Designing a minibinder for a DUF6980 protein

The binder covers a mixed surface on its target, a DUF6980 domain-containing protein from Bacteroidota: a helical face where nonpolar side chains lie beside glutamates, along with neighboring strand and loop residues. The binder has 65 residues and meets this surface with two helices. All structures and binding outcomes here are computed predictions, with no measurements behind them.

Target sequence: MPKMELRDFMEQYLLYSRIPITEITTKAPFAFAMAFTEEPQCRNWYIRQRFKDLHVDVDQFCCLELACWHLEDLTQTVRKDQRPSPEKFVIYWEDFRAFGIQHPSRKFCIPIDYCPWCGKRLPQFDYYTKYRKEEE

Starting binder: MSAIERLLKEARKEKRKMRQEAEDAFENGASDEEKRKALSRYRYAFAAVKLYAGLYKNLKKRQKQ

The two are predicted to dock like this:
Amino acid sequence: MPKMELRDFMEQYLLYSRIPITEITTKAPFAFAMAFTEEPQCRNWYIRQRFKDLHVDVDQFCCLELACWHLEDLTQTVRKDQRPSPEKFVIYWEDFRAFGIQHPSRKFCIPIDYCPWCGKRLPQFDYYTKYRKEEE
Amino acid sequence: MSAIERLLKEARKEKRKMRQEAEDAFENGASDEEKRKALSRYRYAFAAVKLYAGLYKNLKKRQKQ
């Protein structure tokens, strides 16, 4: 099966009215979902375009991979006495100002000081609240 | 084989499995909910491989100093 070209991927994204990735899989072809997952050119373009459409500066994140986890609503901020929801992938412990990676099927967290995808030192604040769009 | 190498190997196996399950769900005409879940599991498995590969790379870099 031929891979979806970036131009075709961009056209599909616009055709489906900028649908969040969590809804694209039920409304777009399998090839589109695979291009988003497997093709860096398509994935990176999608992430940048989604943040552009949300009027949020994607460059506040250390890399597009971390930014994408916020887009998919797979990040969570918790206090020291809270247990993270099992479906969340990137956890920020507010009281410790620290990030961790929760394994969805293994029920454990790996604390991180550096981004495992880009290698930059992670900040001591939660990105999630900074990207929320204000209604005005 | 180090612990992280073992995790990476298992993650790659899981990624292949989840991709096949997502493809099967679409070929078999599964419900929209089942398709969505299969694709989500695949994205998580794909991300887990990237995570463990990244952690392994960082570990190797520190060992080389």

Each mutant is made from and compared with the baseline, the best design so far.

Problem. Binder Tyr42, in helix 2, rests against target Met34, Thr37 and Glu38 and hydrogen-bonds to that glutamate. In which direction does Y42H push predicted binding?

Solution. Nowhere; it stays about level, and the baseline stands. Histidine touches the same residues without the hydrogen bond, suggesting that a smaller ring suffices.

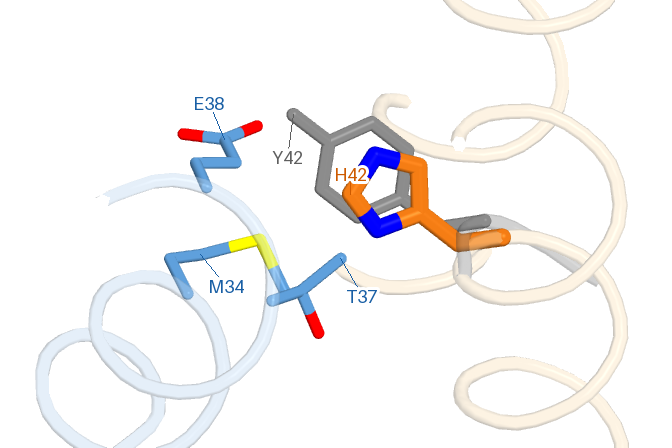
Y42H beside target Met34, Thr37 and Glu38, with the old side chain gray, the new one orange and target residues blue. In every panel, a dashed line is a polar contact in that particular model; the text counts only contacts that most of the models share.

Problem. Binder Lys35, in helix 2, has no stable target contact. How does the K35Q mutant fare against the baseline?

Solution. It is predicted to fare better and becomes the baseline. The binder shifts: Gln35 meets target Phe30, binder Leu39 reaches target Met34, and binder Arg43 hydrogen-bonds to the target's Ile21 backbone. Although some other contacts go, this reseating may explain the gain.

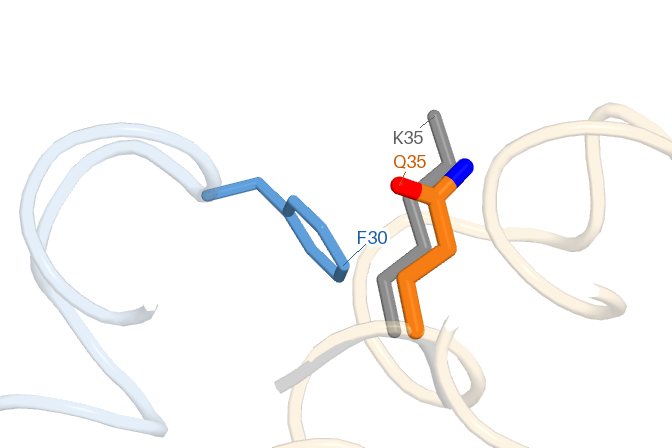
K35Q near target Phe30, with the old binder overlaid on the new pose.

Problem. Binder Tyr42 still contacts target Met34, Thr37 and Glu38. Is it correct that Y42N outperforms the baseline?

Solution. No; predicted performance is on par, and tyrosine stays. Asparagine gives up the ring's packing but hydrogen-bonds to target Glu38, which gains a salt bridge with binder Lys15. Polar contacts may offset the lost packing.

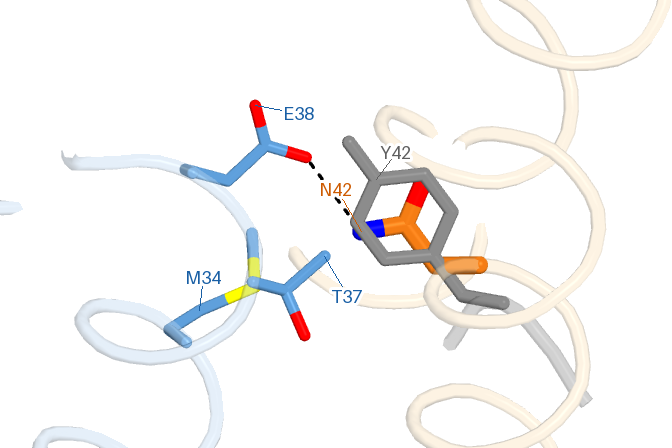
Y42N beside target Met34, Thr37 and Glu38.

Problem. Binder Tyr44, in helix 2, makes no lasting contact in the baseline. Is Y44T a gain-of-affinity substitution?

Solution. Yes, predicted affinity improves, and the baseline becomes K35Q/Y44T. Threonine makes no lasting contact either, so the contacts do not explain the gain.

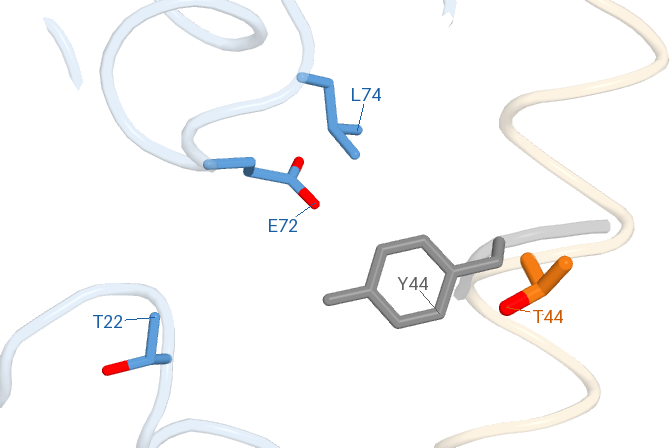
Y44T with target Thr22, Glu72 and Leu74.

Problem. Binder Gln35 now only grazes target Phe30. Which way does Q35M push predicted binding?

Solution. Sharply downward. Methionine settles against Phe30, but binder Arg36 and Arg43 lose their hydrogen bonds to the target backbone at Ala28 and Ile21. Since glutamine beats both lysine and methionine, a neutral polar side chain may seat this helix best.

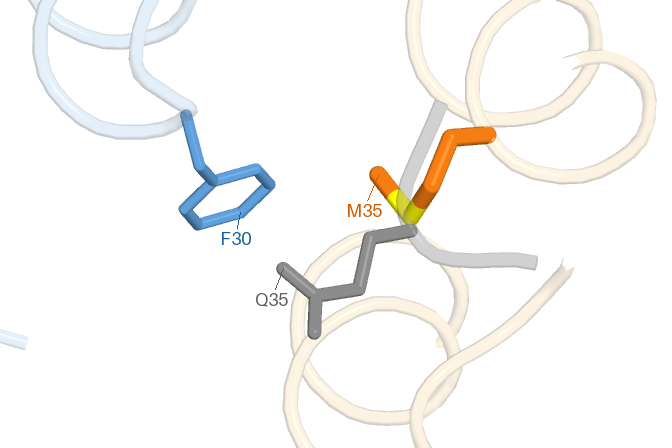
Q35M beside target Phe30.

Problem. Binder Lys50, in helix 2, forms a salt bridge with target Glu65 but lies near the target's positively charged Arg43. How does K50E compare with the baseline?

Solution. It is predicted to fare worse. Glutamate loses the bridge and merely brushes target Pro116 and Trp117. Pairing with Glu65 probably matters more than relieving the repulsion.

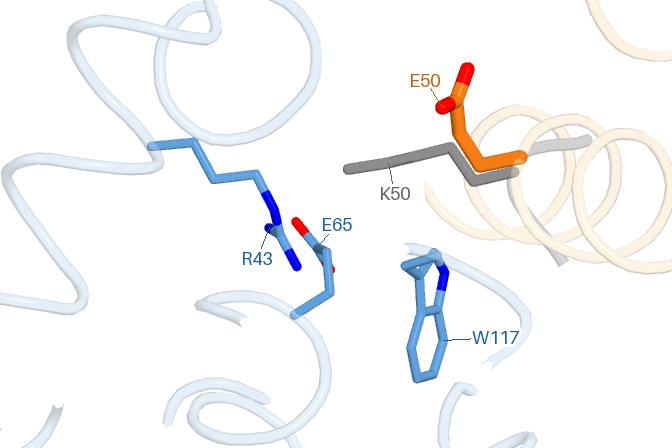
K50E with target Arg43, Glu65 and Trp117.

Problem. Binder Leu51, in helix 2, nestles among target Ile101, Pro116 and Trp117. Does L51Y outperform the baseline?

Solution. No; it underperforms in the prediction. Tyrosine touches target Phe89 and Pro116 but leaves Ile101 and Trp117, while binder Arg43 loses its salt bridge to target Glu72. The larger, more polar side chain seems to fit this hydrophobic patch poorly.

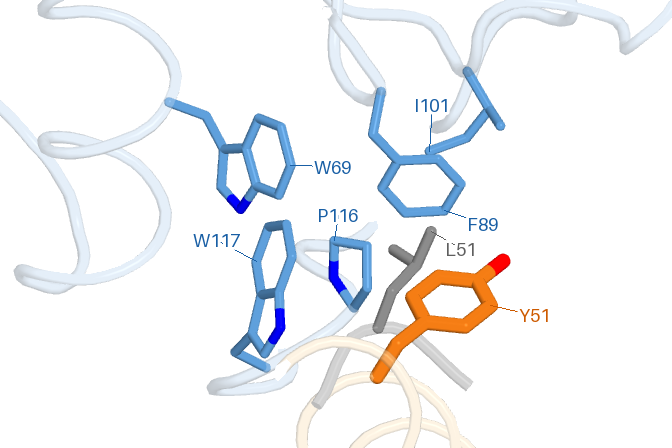
L51Y among target Phe89, Ile101, Pro116 and Trp117.

Problem. Binder Arg19, in helix 1, forms a salt bridge with target Glu38. Does R19K bring a gain in affinity?

Solution. No, predicted affinity is essentially unchanged, and arginine stays. Lysine makes the same bridge, so the charge appears to matter more than the group carrying it.

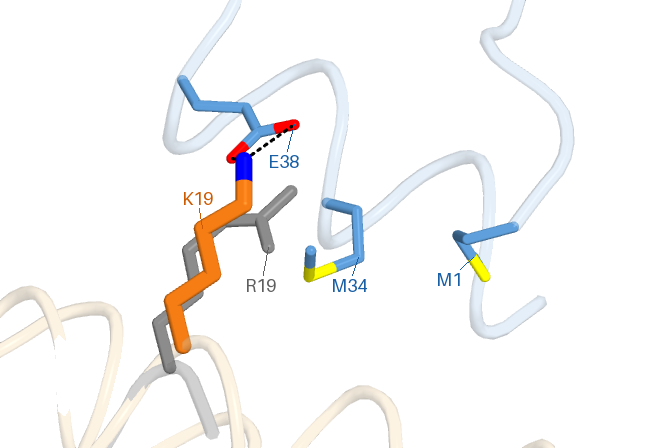
R19K with target Met1, Met34 and Glu38.

Problem. Binder Phe46, in helix 2, lies against target Thr37 and Glu38. In which direction does F46G move predicted binding?

Solution. Far downward, and the binder can no longer be placed reliably on the target. Glycine removes the packing surface and tends to destabilize helices; either effect could contribute.

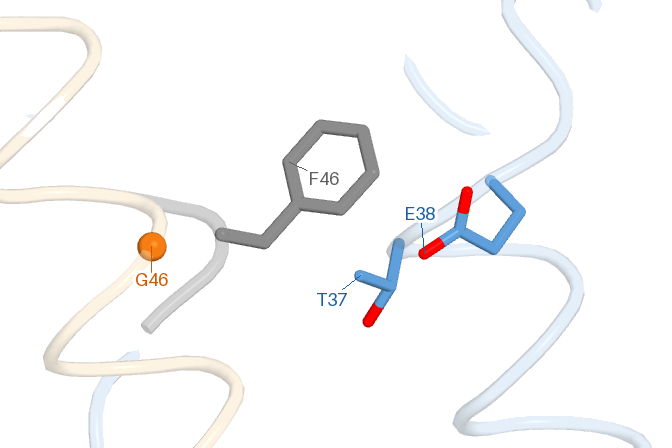
F46G with target Thr37 and Glu38.

Problem. With binder Phe46 still covering target Thr37 and Glu38 in the baseline, how does F46D fare?

Solution. Far worse, by prediction. Aspartate touches only Thr37, and the salt bridges from binder Arg43 and Lys50 to target Glu72 and Glu65 disappear. Repulsion from target Glu38 may contribute, but glycine and aspartate together suggest a need for nonpolar bulk.

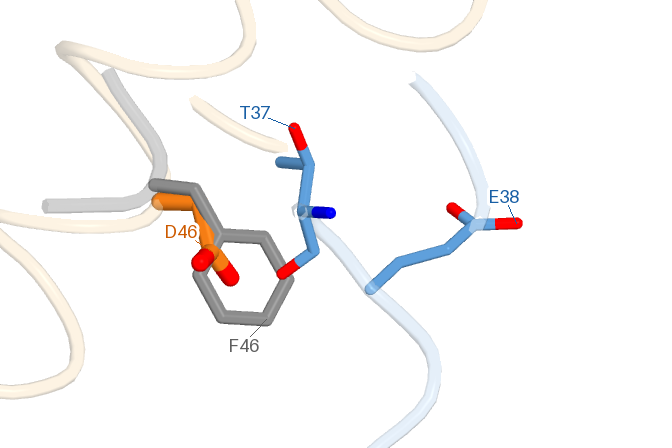
F46D with target Thr37 and Glu38.

Problem. Binder Tyr52, in helix 2, hydrogen-bonds to target His103. Is it correct that Y52H outperforms the baseline?

Solution. No; it is predicted to underperform. Histidine finds no steady partner, and binder Leu51 loses touch with target Ile101. The shorter side chain probably cannot span the gap that tyrosine does.

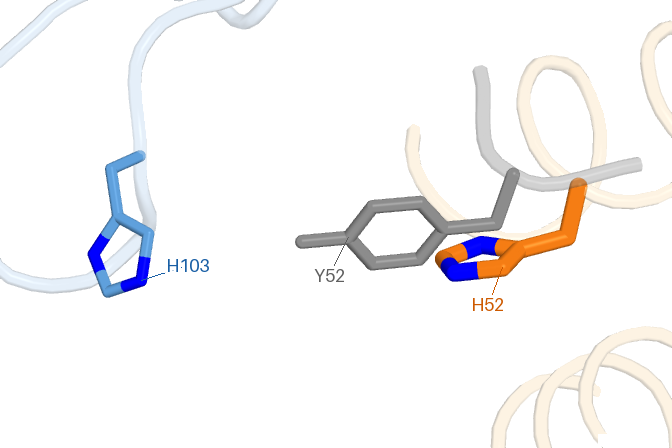
Y52H near target His103.

Problem. Binder Ser40, in helix 2, lightly contacts target Thr25. Is S40Y a gain-of-affinity substitution?

Solution. No, computed affinity is about the same, and serine stays. Tyrosine reaches target Pro86 and binder Thr44 meets target Phe89. There appears to be room for a ring, but the added contact brings no clear benefit.

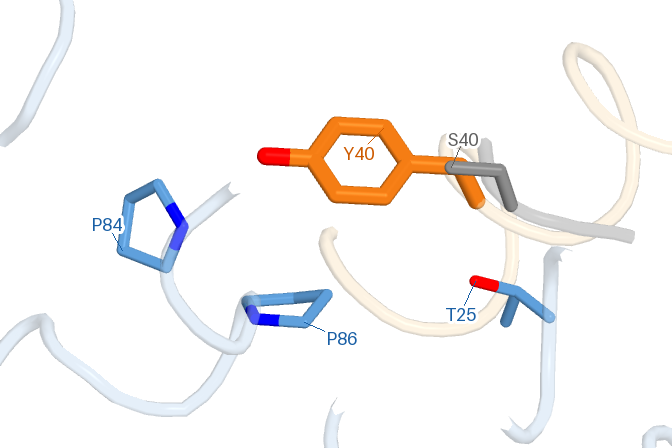
S40Y with target Thr25, Pro84 and Pro86.

Problem. Binder Ala22, in helix 1, just reaches target Phe30. Which way does A22R push predicted binding?

Solution. Steeply downward. The new arginine pairs with target Glu38, while binder Arg19 loses that bridge and binder Phe26 leaves target Met1 and Phe30. The long side chain seems to trade one bridge for another at the cost of hydrophobic packing.

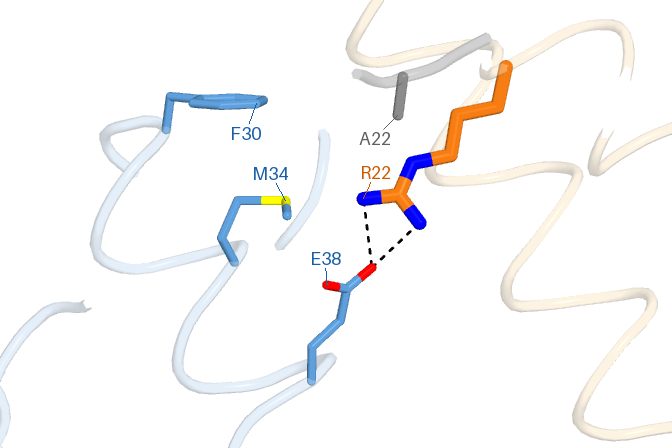
A22R with target Phe30, Met34 and Glu38.

Problem. Binder Glu27, in helix 1, hydrogen-bonds to the backbone of target Met1. How does E27N fare against the baseline?

Solution. About equally in the prediction, so glutamate stays. Asparagine only skims Met1, suggesting that this bond to the target's chain end contributes little.

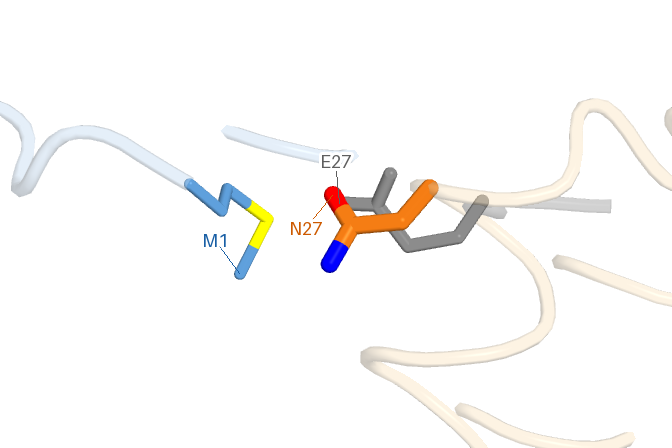
E27N beside target Met1.

Problem. Binder Leu51 still sits against target Ile101, Pro116 and Trp117. Does L51F outperform the baseline?

Solution. No; its predicted binding is weaker. Phenylalanine keeps target Pro116 and Trp117 but exchanges Ile101 for Phe89, and binder Arg43 loses contact with target Phe36. Tyrosine loses Ile101 and Phe36 too, which points to ring shape or bulk more than to the hydroxyl.

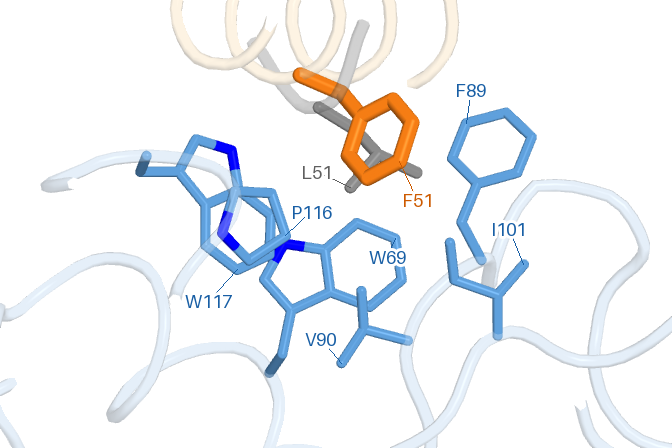
L51F among target Phe89, Ile101, Pro116 and Trp117.

Problem. Binder Arg62, near the end of helix 2, leans on target Tyr114. Does R62G raise affinity?

Solution. No, modelled affinity holds roughly steady, and arginine stays. Glycine has no stable contact, and binder Leu51 parts from target Trp117. This end of the helix appears to bear little of the load.

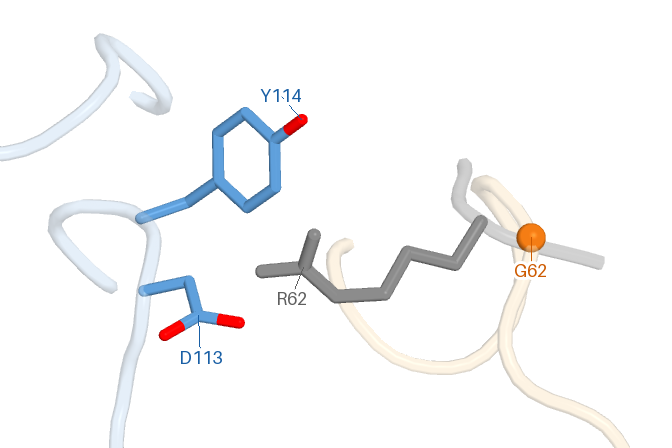
R62G near target Asp113 and Tyr114.

Problem. In the K35Q/Y44T baseline, binder Tyr42 touches target Met34 and Thr37 and hydrogen-bonds to Glu38. In which direction does Y42H push predicted binding here?

Solution. Upward, and the substitution is kept. Histidine retains Met34 and Thr37 without the hydrogen bond. Binder Arg43 now touches target Pro86, while binder Thr44 bonds to that proline's backbone and meets target Phe89. Y42H is neutral in the starting design, so its benefit seems to depend on the other substitutions, perhaps because the smaller ring lets Thr44 settle closer.

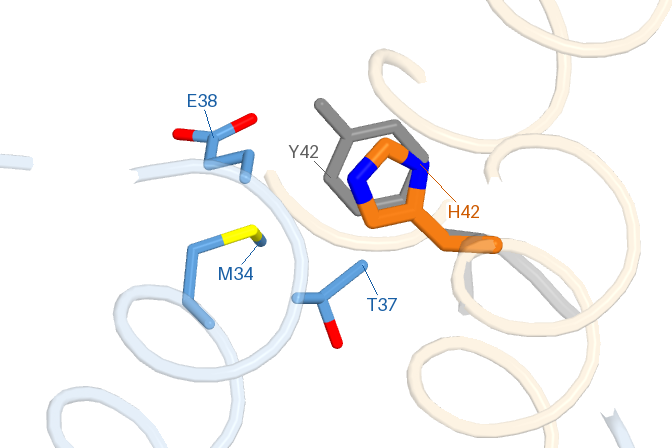
Y42H beside target Met34, Thr37 and Glu38.

Problem. Binder Arg43, in helix 2, forms salt bridges with target Glu72 and Glu87, hydrogen-bonds to the Ile21 backbone, and lies along Thr25 and Pro86. How does R43Q fare against the baseline?

Solution. It is predicted to fare far worse. Glutamine touches target Thr25 and Thr37 but makes neither the bridges nor the backbone bond, and binder Ser40 and Thr44 lose hydrogen bonds as well. Arginine's charge and reach probably organize this whole region.

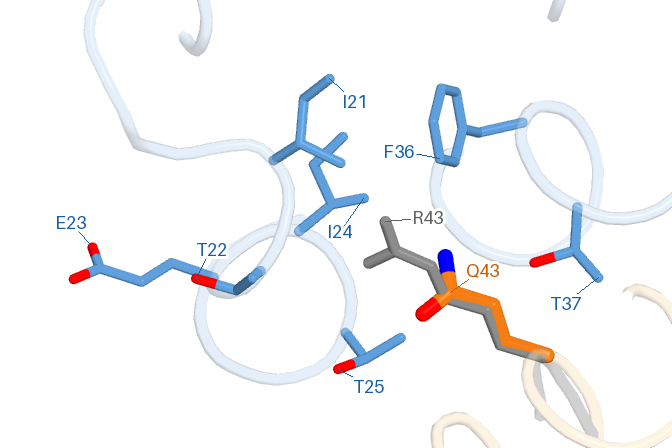
Binder R43Q with target Ile21, Thr25, Phe36 and Thr37.

The best design is K35Q/Y42H/Y44T. It is predicted to bind far better than the starting design, and its interface is modelled with confidence.

Final binder: MSAIERLLKEARKEKRKMRQEAEDAFENGASDEEQRKALSRHRTAFAAVKLYAGLYKNLKKRQKQ

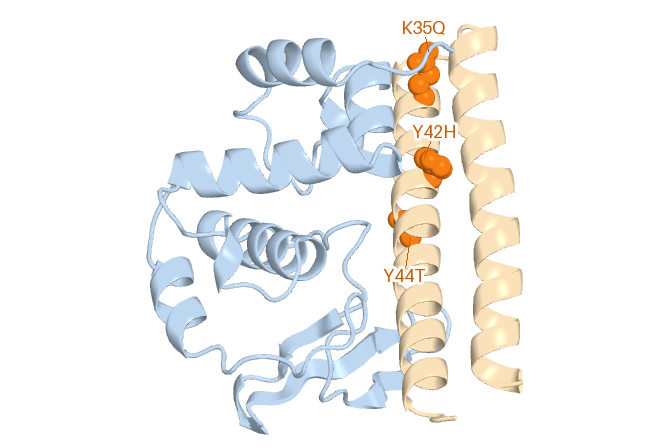
The final complex, with the target pale blue, the binder pale orange and the K35Q/Y42H/Y44T side chains as orange spheres.

The predictions favor an interface carried mainly by binder helix 2. Its key residues are Arg43, reaching target Glu72 and Glu87; a bulky nonpolar Phe46 over target Thr37 and Glu38; a positive Lys50 for target Glu65; and an aliphatic Leu51 against target Ile101, Pro116 and Trp117. On binder helix 1, either arginine or lysine at 19 serves target Glu38, and a small residue at 22 appears to preserve the packing of binder Phe26.

Around this core, the predictions favor binder Gln35 and Thr44, with His42 once those are present. They also prefer tyrosine to histidine at 52, although neither 35 nor 52 makes a steady contact in the final complex. Binder positions 27, 40 and 62 tolerate the one alternative tried at each. The changes they disfavor are methionine at 35, arginine at 22, loss of the positive charge at 43 or its reversal at 50, a tiny or acidic residue at 46, and aromatic rings at 51.